Q: I want to learn what makes a small binder fit this protein, a peptidase inhibitor family I36 protein from Streptomyces. Here are the two sequences.

Target: MRSARLMTAAIATATLGVLVSTGAAQAQPSAGHGLLASYQGKTIDLSKDWQGAHTCAVFTQDDIRCYSSAAAGEKASGYQRSADTVALAAAEVGAAAVPACANDWLCLYQYKKGEGKRLIFKDEHWQNLDDYGFDNKTSSWRNRQGSGDTGKLAQYENGSSSGWNIKLSAKGYVSDMGSKDNQASSVHG

Starting binder, 66 residues: QEEELEDIREMMNFVKMYYEEQIEKVKKEGSGEDSKAEIEELRRQLAAYLRKYERMMKEVEEEMKQ

Here is the predicted structure of the unmutated complex.
Amino acid sequence: MRSARLMTAAIATATLGVLVSTGAAQAQPSAGHGLLASYQGKTIDLSKDWQGAHTCAVFTQDDIRCYSSAAAGEKASGYQRSADTVALAAAEVGAAAVPACANDWLCLYQYKKGEGKRLIFKDEHWQNLDDYGFDNKTSSWRNRQGSGDTGKLAQYENGSSSGWNIKLSAKGYVSDMGSKDNQASSVHG
Amino acid sequence: QEEELEDIREMMNFVKMYYEEQIEKVKKEGSGEDSKAEIEELRRQLAAYLRKYERMMKEVEEEMKQ
């Protein structure tokens, strides 16, 4: 994904169009870097390098916290296995394990079946995955947001309709994105 | 209490989807007559789980009356 070219001021669609394409919550100047997260007492730029973090949790775009392991991220987001009814049902019927995702979170996973790095959201805005260093990296997802909340993934930035756009059903889980694997560039939580 | 009912409903939904997926796999990979018995067994297993979860919901509802 070559979205760095889309950031250039040389895109002459409209001089003020850049202002319209971003929400007020994203108006903070980010001179040549992506979203900043706290990790191990430091601030890291997720668009450049996660610095060994496994899970990054987006409480808001101004409050992103990363953790060195799946277990640490689960604890921080309030995950309780005993309250994960879908994971318990999966074990009971002998189905494949369902990856952890805390109640009220939308969880994106780097690999199939919830494996690999995790980028998890409570924030409910369109967000570009290259700002998190997660562009074209989503292979599975789990949504534990409430029954009225529906997440979305889009192939291109800003929820563009020029490519595929799918709904992430409330309480849903997709272990393998199939033909859309490693293609998502924006998410709405 | 109400959260317990919602939890049980989520368990039921997952198990329904799991068994429907298993049945669909048998339909795609099966060769007609031989796959009918396997599909019937999968449906029987699903029905048994749904009855179990329905009983659990009734037990929770009875506890809520006390």
């Amino acid at each position: 994904m070559r979205s760095a070219r889309l950031m250039t001021a040389a895109i002459a669609t409209a001089t003020l169009g850049v202002l319209v394409s971003t929400g007020a919550a994203q108006a903070q100047p980010s001179a040549g870097h992506g979203l900043l997260a706290s990790y191990q007492g430091k601030t890291i730029d997720l668009s450049k390098d996660w610095q060994g973090a496994h899970t990054c949790a987006v409480f808001t775009q101004d409050d992103i916290r990363c953790y060195s392991s799946a277990a640490a991220g689960e604890k921080a987001s309030g995950y309780q296995r005993s309250a994960d009814t879908v994971a318990l049902a999966a074990a009971e019927v002998g189905a494949a394990a369902v990856p952890a995702c805390a109640n009220d979170w939308l969880c994106l996973y780097q690999y199939k079946k919830g494996e690999g790095k995790r980028l998890i959201f409570k924030d409910e805005h369109w967000q570009n995955l290259d700002d998190y260093g997660f562009d074209n990296k989503t292979s599975s997802w789990r949504n534990r947001q409430g029954s009225g909340d529906t997440g979305k993934l889009a192939q291109y930035e800003n929820g563009s309709s020029s490519g595929w756009n799918i709904k992430l059903s409330a309480k849903g889980y997709v272990s393998d994105m199939g033909s859309k694997d490693n293609q998502a560039s924006s998410v709405h939580g | 209490q109400e959260e317990e009912l919602e939890d049980i409903r989520e368990m039921m939904n997952f198990v329904k989807m799991y068994y429907e997926e298993q049945i669909e796999k048998v339909k795609k990979e099966g060769s007609g007559e031989d796959s009918k018995a396997e599909i019937e067994e999968l449906r029987r297993q699903l029905a048994a789980y749904l009855r179990k979860y329905e009983r659990m919901m009734k037990e929770v509802e009875e506890e809520m009356k006390q």

How does the starting design sit?

A: Its first helix does most of the work, lying against a target helix that runs from about T85 to V93 and against nearby loops and strand residue K171. Binder residues M11 and F14 cover small nonpolar target residues such as A89. Y18 and Y19 rest on the target's V93. E10 pairs with the target's K171 and hydrogen-bonds to T85, while D7 leans on T85. From the second helix, Y49, K52 and Y53 gather around the target's E92. Any residue numbered above 66 here belongs to the target. The structures and the effects below are all computed predictions; no experiment has tested them.

Q: Start with the second helix. What about the double mutant Y49F+K52H?

A: In the parent sequence, Y49 lies over the target's E92 and V93, and K52 forms a salt bridge with E92. The double mutant is predicted to bind much more weakly, so the parent sequence stays. The model no longer places either new side chain reliably, so there are no new contacts to read. Losing lysine's dependable positive charge beside E92 may contribute, but the two swaps came together and the blame can't be divided.

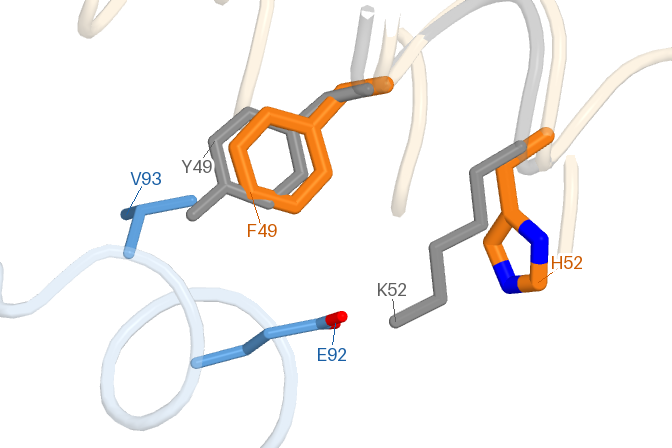
Y49F+K52H in close-up, with the old side chains gray, the new ones orange, and target residues E92 and V93 blue. Only one of the repeated predictions is pictured each time, with dashes for its possible hydrogen bonds; the text counts only contacts that most of the models share.

Q: Now the first helix: E10Q+Y19K?

A: E10 has its salt bridge to the target's K171 and its hydrogen bond to T85; Y19 lies on the target's V93. Together the swaps are predicted to weaken binding, and neither is kept. Q10 still rests against K171 but loses the salt bridge and the hydrogen bond, while K19 hardly reaches V93. F14 also lets go of the target's A89. A charged, flexible lysine is probably a poor partner for a valine, though this mutant alone can't say which swap costs more.

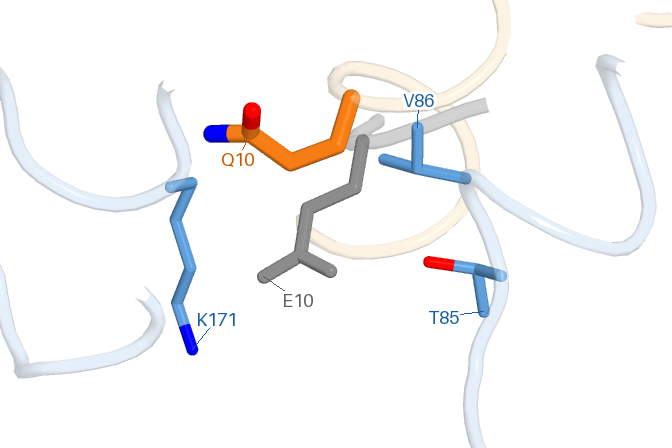
The E10Q swap from the double mutant, shown with target residues T85, V86 and K171.

Q: And Y18D?

A: Y18 covers the target's V93 and A95 with its ring. Replacing it brings a large predicted loss, and the parent sequence is unchanged. The model finds no reliable placement for D18. The likely reason is that a small, charged side chain can't replace an aromatic ring over nonpolar residues.

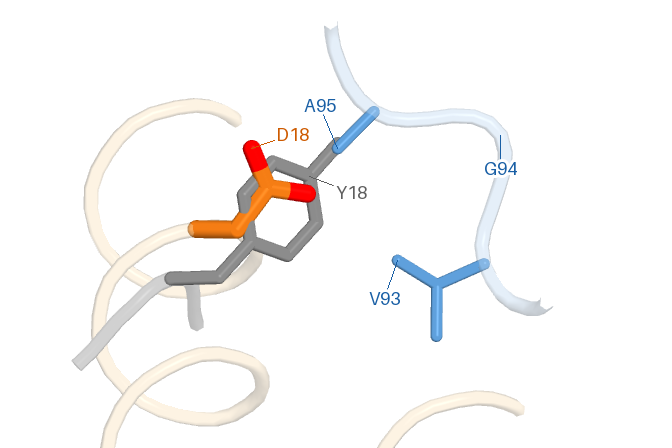
Y18D, shown with target residues V93, G94 and A95.

Q: Back on the second helix, Y53W?

A: Y53 hydrogen-bonds to the target's E92. The mutant is predicted to bind about as well as the parent sequence, which therefore carries on with Y53. W53 only grazes the target's A89 and E92, and elsewhere E10 loses its salt bridge to K171 and F14 its contact with A89. Those losses would suggest a weaker complex, so the contacts don't explain the level result.

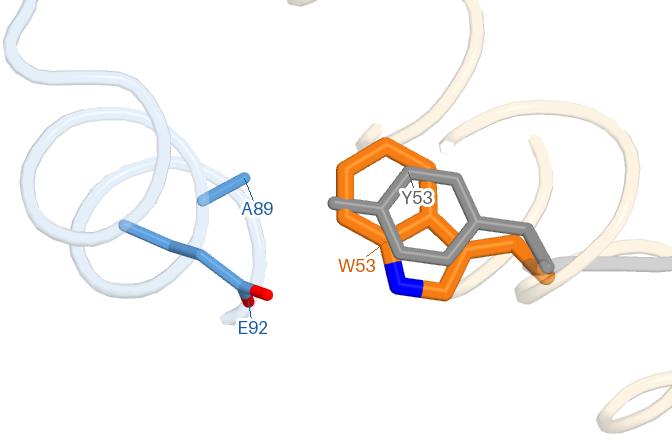
Y53W, shown with target residues A89 and E92.

Q: What about E10D+K52F?

A: These positions hold two salt bridges, E10 with the target's K171 and K52 with the target's E92. The pair of swaps is predicted to destabilize the complex, and it is dropped. D10 keeps its salt bridge to K171 but not the hydrogen bond to T85. F52 loses E92 and lies on the target's L6 instead, the whole pose shifts, and Y53 no longer bonds to E92. Phenylalanine can't offer E92 a positive charge, which may matter, but with two swaps and a moved pose the cause stays open.

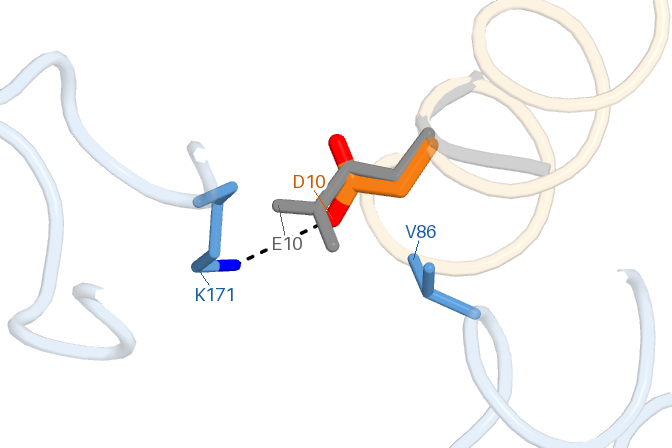
E10D, with the old binder laid onto the new pose, beside target residues V86 and K171.

Q: Then E10Q by itself?

A: The glutamate is the same one, with its salt bridge to K171 and hydrogen bond to T85. Alone, the swap makes almost no predicted difference, and E10 stays in the parent sequence. Q10 keeps only its contact with K171, and F14 again leaves A89. The charge at position 10 therefore seems dispensable. It also suggests that Y19K accounted for much of the earlier double mutant's loss, unless the two swaps act jointly.

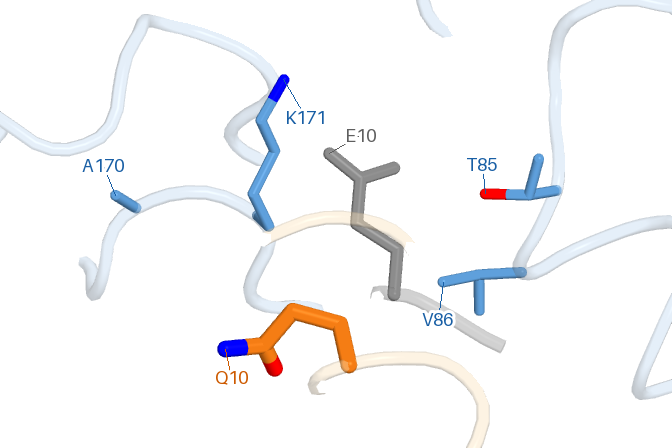
E10Q as a single swap, shown with target residues T85, V86, A170 and K171.

Q: M11T?

A: M11 is a long nonpolar side chain resting on the target's T85 and A89. The mutant is predicted to bind more tightly, and T11 is carried forward. T11 hydrogen-bonds to T85 and touches both T85 and V86. There are costs: D7 leaves T85, E10 loses its salt bridge to K171, F14 leaves A89, and E3 now has its negative charge near the target's D104. A plausible reason for the gain is that a small side chain with a hydroxyl suits the polar T85 better than methionine does.

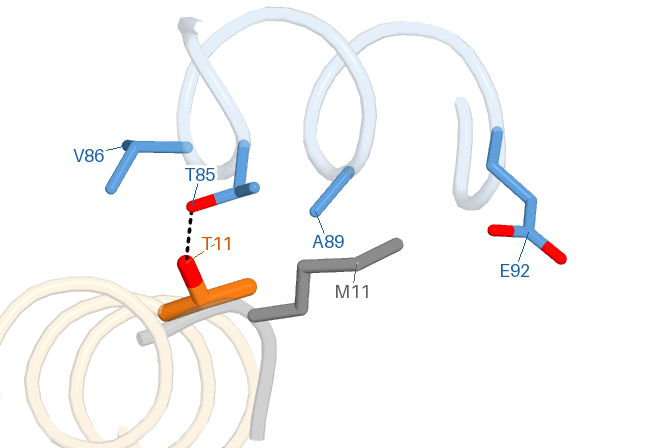
M11T, shown with target residues T85, V86, A89 and E92.

Q: With T11 in the parent sequence, F14L?

A: F14 reaches the target's V86, A90, A95 and V98. Leucine there is predicted to bind worse, so F14 remains. L14 keeps only A90. Small gains appear around it, with E6 touching the target's S147, V15 touching V93 and Y18 touching G94, but they don't make up the difference. Leucine is probably too small to cover what the ring covered.

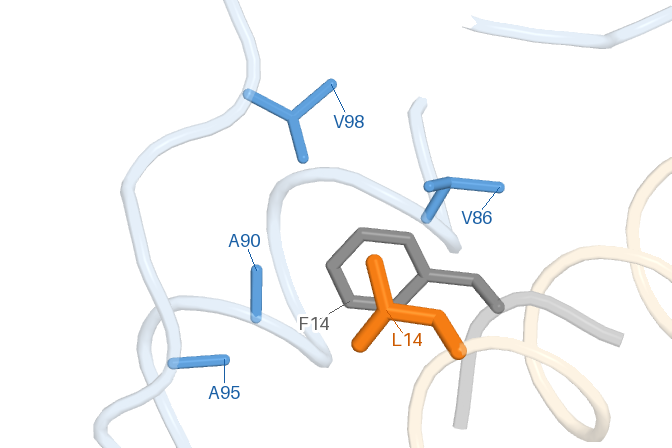
F14L, shown with target residues V86, A90, A95 and V98.

Q: Y49Q?

A: Y49 lies over the target's E92 and V93. Binding is predicted to hold about level, and Y49 stays. Q49 has only slight contact with those two residues, while E6 picks up a contact with the target's S147. The ring at 49 seems to contribute little on its own.

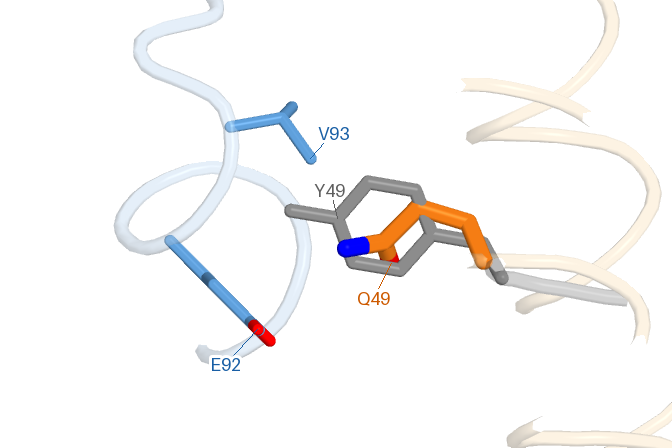
Y49Q, shown with target residues E92 and V93.

Q: E3R, which reverses a charge?

A: In the current parent sequence, E3 hydrogen-bonds to the target's N103 and forms a salt bridge with K171, but sits near the like-charged D104. The reversal leaves predicted binding essentially unchanged, and E3 is retained. R3 pairs with D104 and now has K171 as its like-charged neighbor. One attraction and one repulsion have probably just traded places.

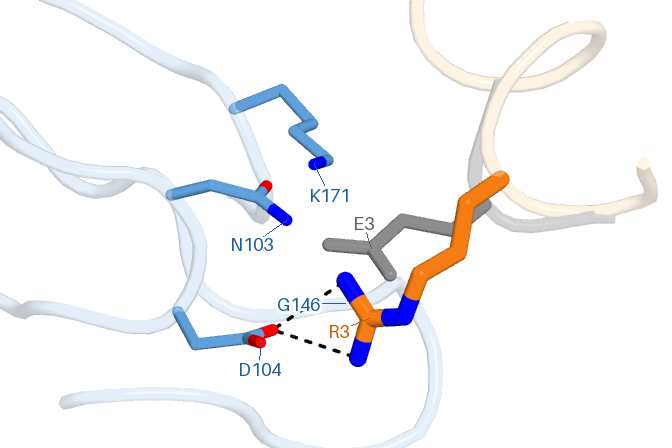
E3R, shown with target residues N103, D104, G146 and K171.

Q: E6D?

A: E6 hydrogen-bonds to the target's S147, both to its side chain and to its backbone. The shorter acid is predicted to bind about equally well, and E6 is kept. D6 makes the same hydrogen bonds and also touches K171. Both residues carry the same acidic group, which likely explains the tie.

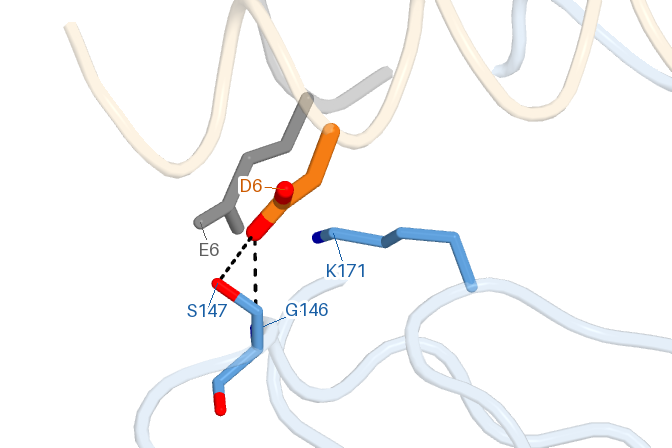
E6D, shown with target residues G146, S147 and K171.

Q: D7S?

A: D7 now forms salt bridges with two positive target residues, R144 and K171. Serine brings a predicted loss, and the parent sequence keeps D7. S7 hydrogen-bonds to T85 instead, while E6 gains contact with S147 and V15 with V93. Those additions apparently don't repay the loss of a negative charge between two positive ones.

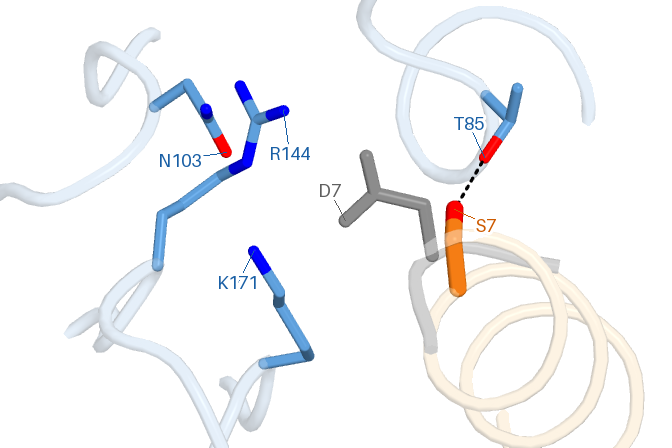
D7S, shown with target residues T85, N103, R144 and K171.

Q: F14Y, which adds only a hydroxyl?

A: F14 still covers V86, A90, A95 and V98 on the target. The mutant is predicted to bind more weakly, so phenylalanine stays. Y14 keeps all four contacts and adds a hydrogen bond to the backbone of the target's A96, and E6 gains S147. On contacts alone this looks like an improvement, so they don't explain the result. A polar hydroxyl may simply be costly in such nonpolar surroundings.

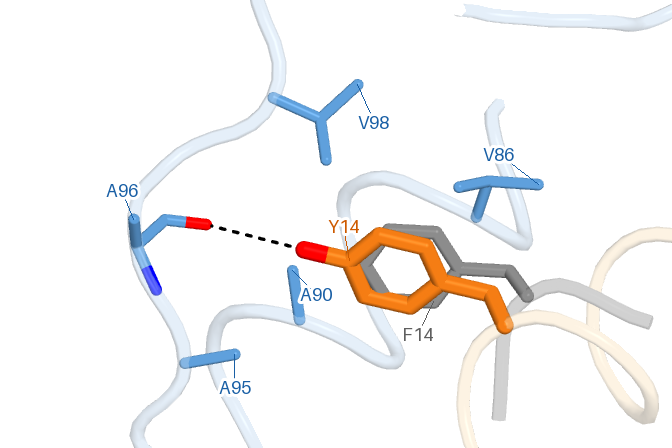
F14Y, shown with target residues V86, A90, A95, A96 and V98.

Q: E10F?

A: E10 now only rests against the target's V86 and K171, without a salt bridge. Phenylalanine is predicted to leave binding much as it was, and E10 carries on. F10 touches the same two residues plus G172. This edge seems to accept a nonpolar ring as readily as a polar chain.

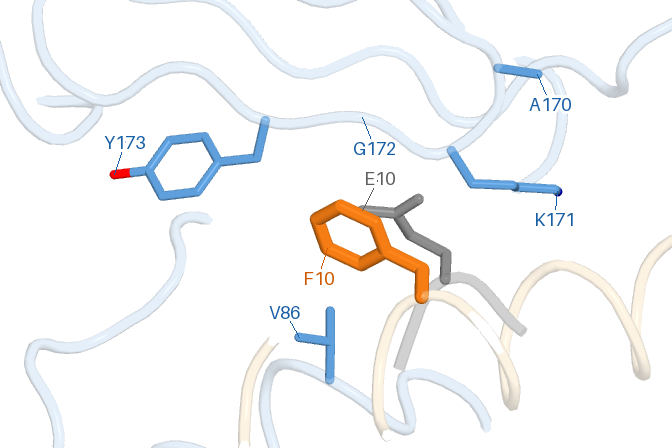
E10F, shown with target residues V86, A170, K171, G172 and Y173.

Q: E3Q+I8L?

A: E3 bonds to N103 and K171 with D104's like charge close by; I8 has no steady contact with the target. The pair is predicted to strengthen binding, and both swaps join T11 in the parent sequence. Q3 hydrogen-bonds to both D104 and K171, and L8 just brushes T85. A neutral side chain that can bond to both an acid and a lysine avoids the repulsion, which may help, but the share owed to I8L is unknown.

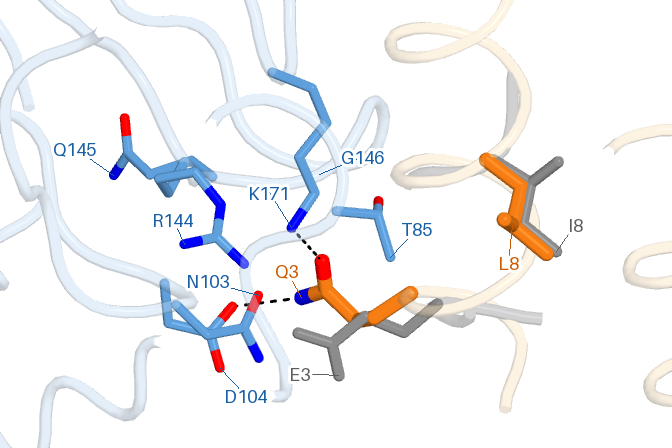
E3Q+I8L, shown with target residues T85, N103, D104, R144, Q145, G146 and K171.

Q: D7N+R9L?

A: D7 holds its salt bridges to the target's R144 and K171, while R9 has no steady target contact. The double mutant is predicted to bind worse, and neither swap is adopted. N7 keeps a hydrogen bond to K171 but loses R144, and L9 touches nothing steadily. Losing the negative charge at 7 is the likelier cause, as with D7S, though R9L isn't isolated.

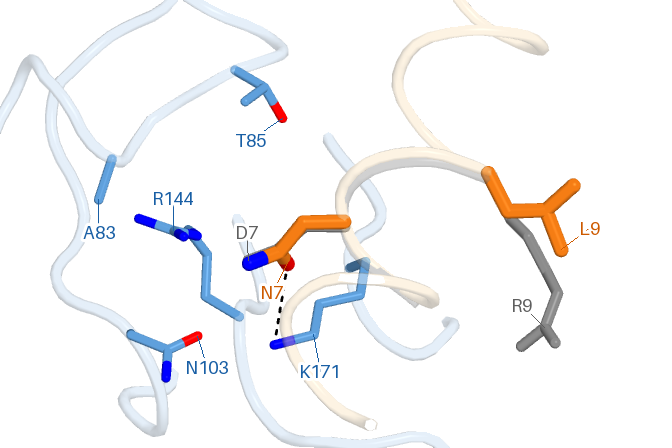
D7N+R9L, shown with target residues A83, T85, N103, R144 and K171.

Q: Y19F?

A: Y19 lies on the target's V93. Removing its hydroxyl is predicted to change binding very little, so Y19 stays. F19 rests on V93 just as before, which suggests that the ring matters here and the hydroxyl doesn't.

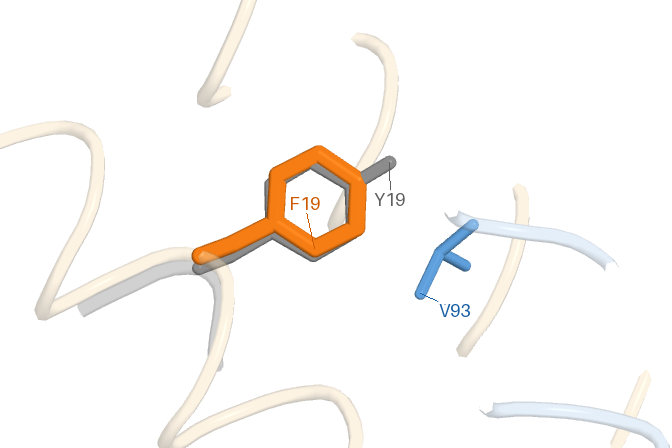
Y19F, shown with target residue V93.

Q: Which sequence stands at the end?

A: The parent sequence carrying E3Q, I8L and M11T, with a large predicted gain over the starting design.

Final binder: QEQELEDLRETMNFVKMYYEEQIEKVKKEGSGEDSKAEIEELRRQLAAYLRKYERMMKEVEEEMKQ

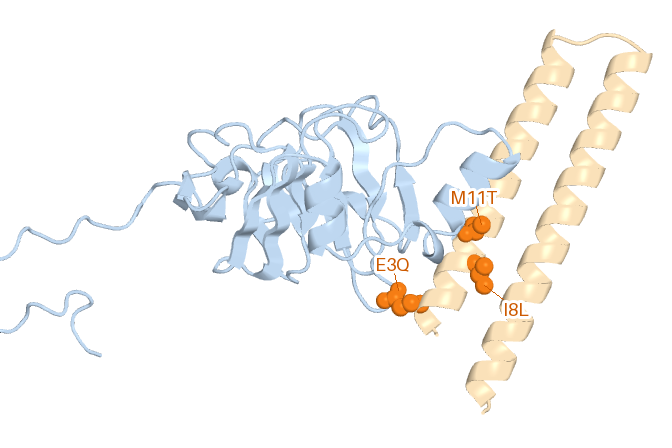
The whole final complex, with the target pale blue, the binder pale orange, and the side chains that differ from the start as orange spheres.

Q: So what does this target want from a binder?

A: The predictions favor a first helix that matches the target's surface stretch by stretch. At position 14, keep phenylalanine: leucine and tyrosine are both predicted to be worse against V86, A90, A95 and V98. Position 18 needs something better suited to V93 and A95 than aspartate, and tyrosine serves. At 19, an aromatic ring suits V93, with or without a hydroxyl; lysine is best avoided, though it was tried only alongside E10Q.

Position 7 wants a negative charge facing R144 and K171, since both neutral replacements are predicted to lose, one of them alongside R9L. Position 6 accepts either acid near S147. Position 11 favors small, polar threonine beside T85 over methionine. At 3, between D104 and K171, arginine only matches glutamate; glutamine looks better, but that rests on a pair with I8L.

Other places are forgiving. Position 10 tolerates glutamine or phenylalanine, while aspartate was tried only with K52F. On the second helix, Y49Q and Y53W change little. Keeping K52 opposite E92 is prudent, because both mutants that replace it are predicted to lose, but each carries a second swap, so its own worth remains unproven.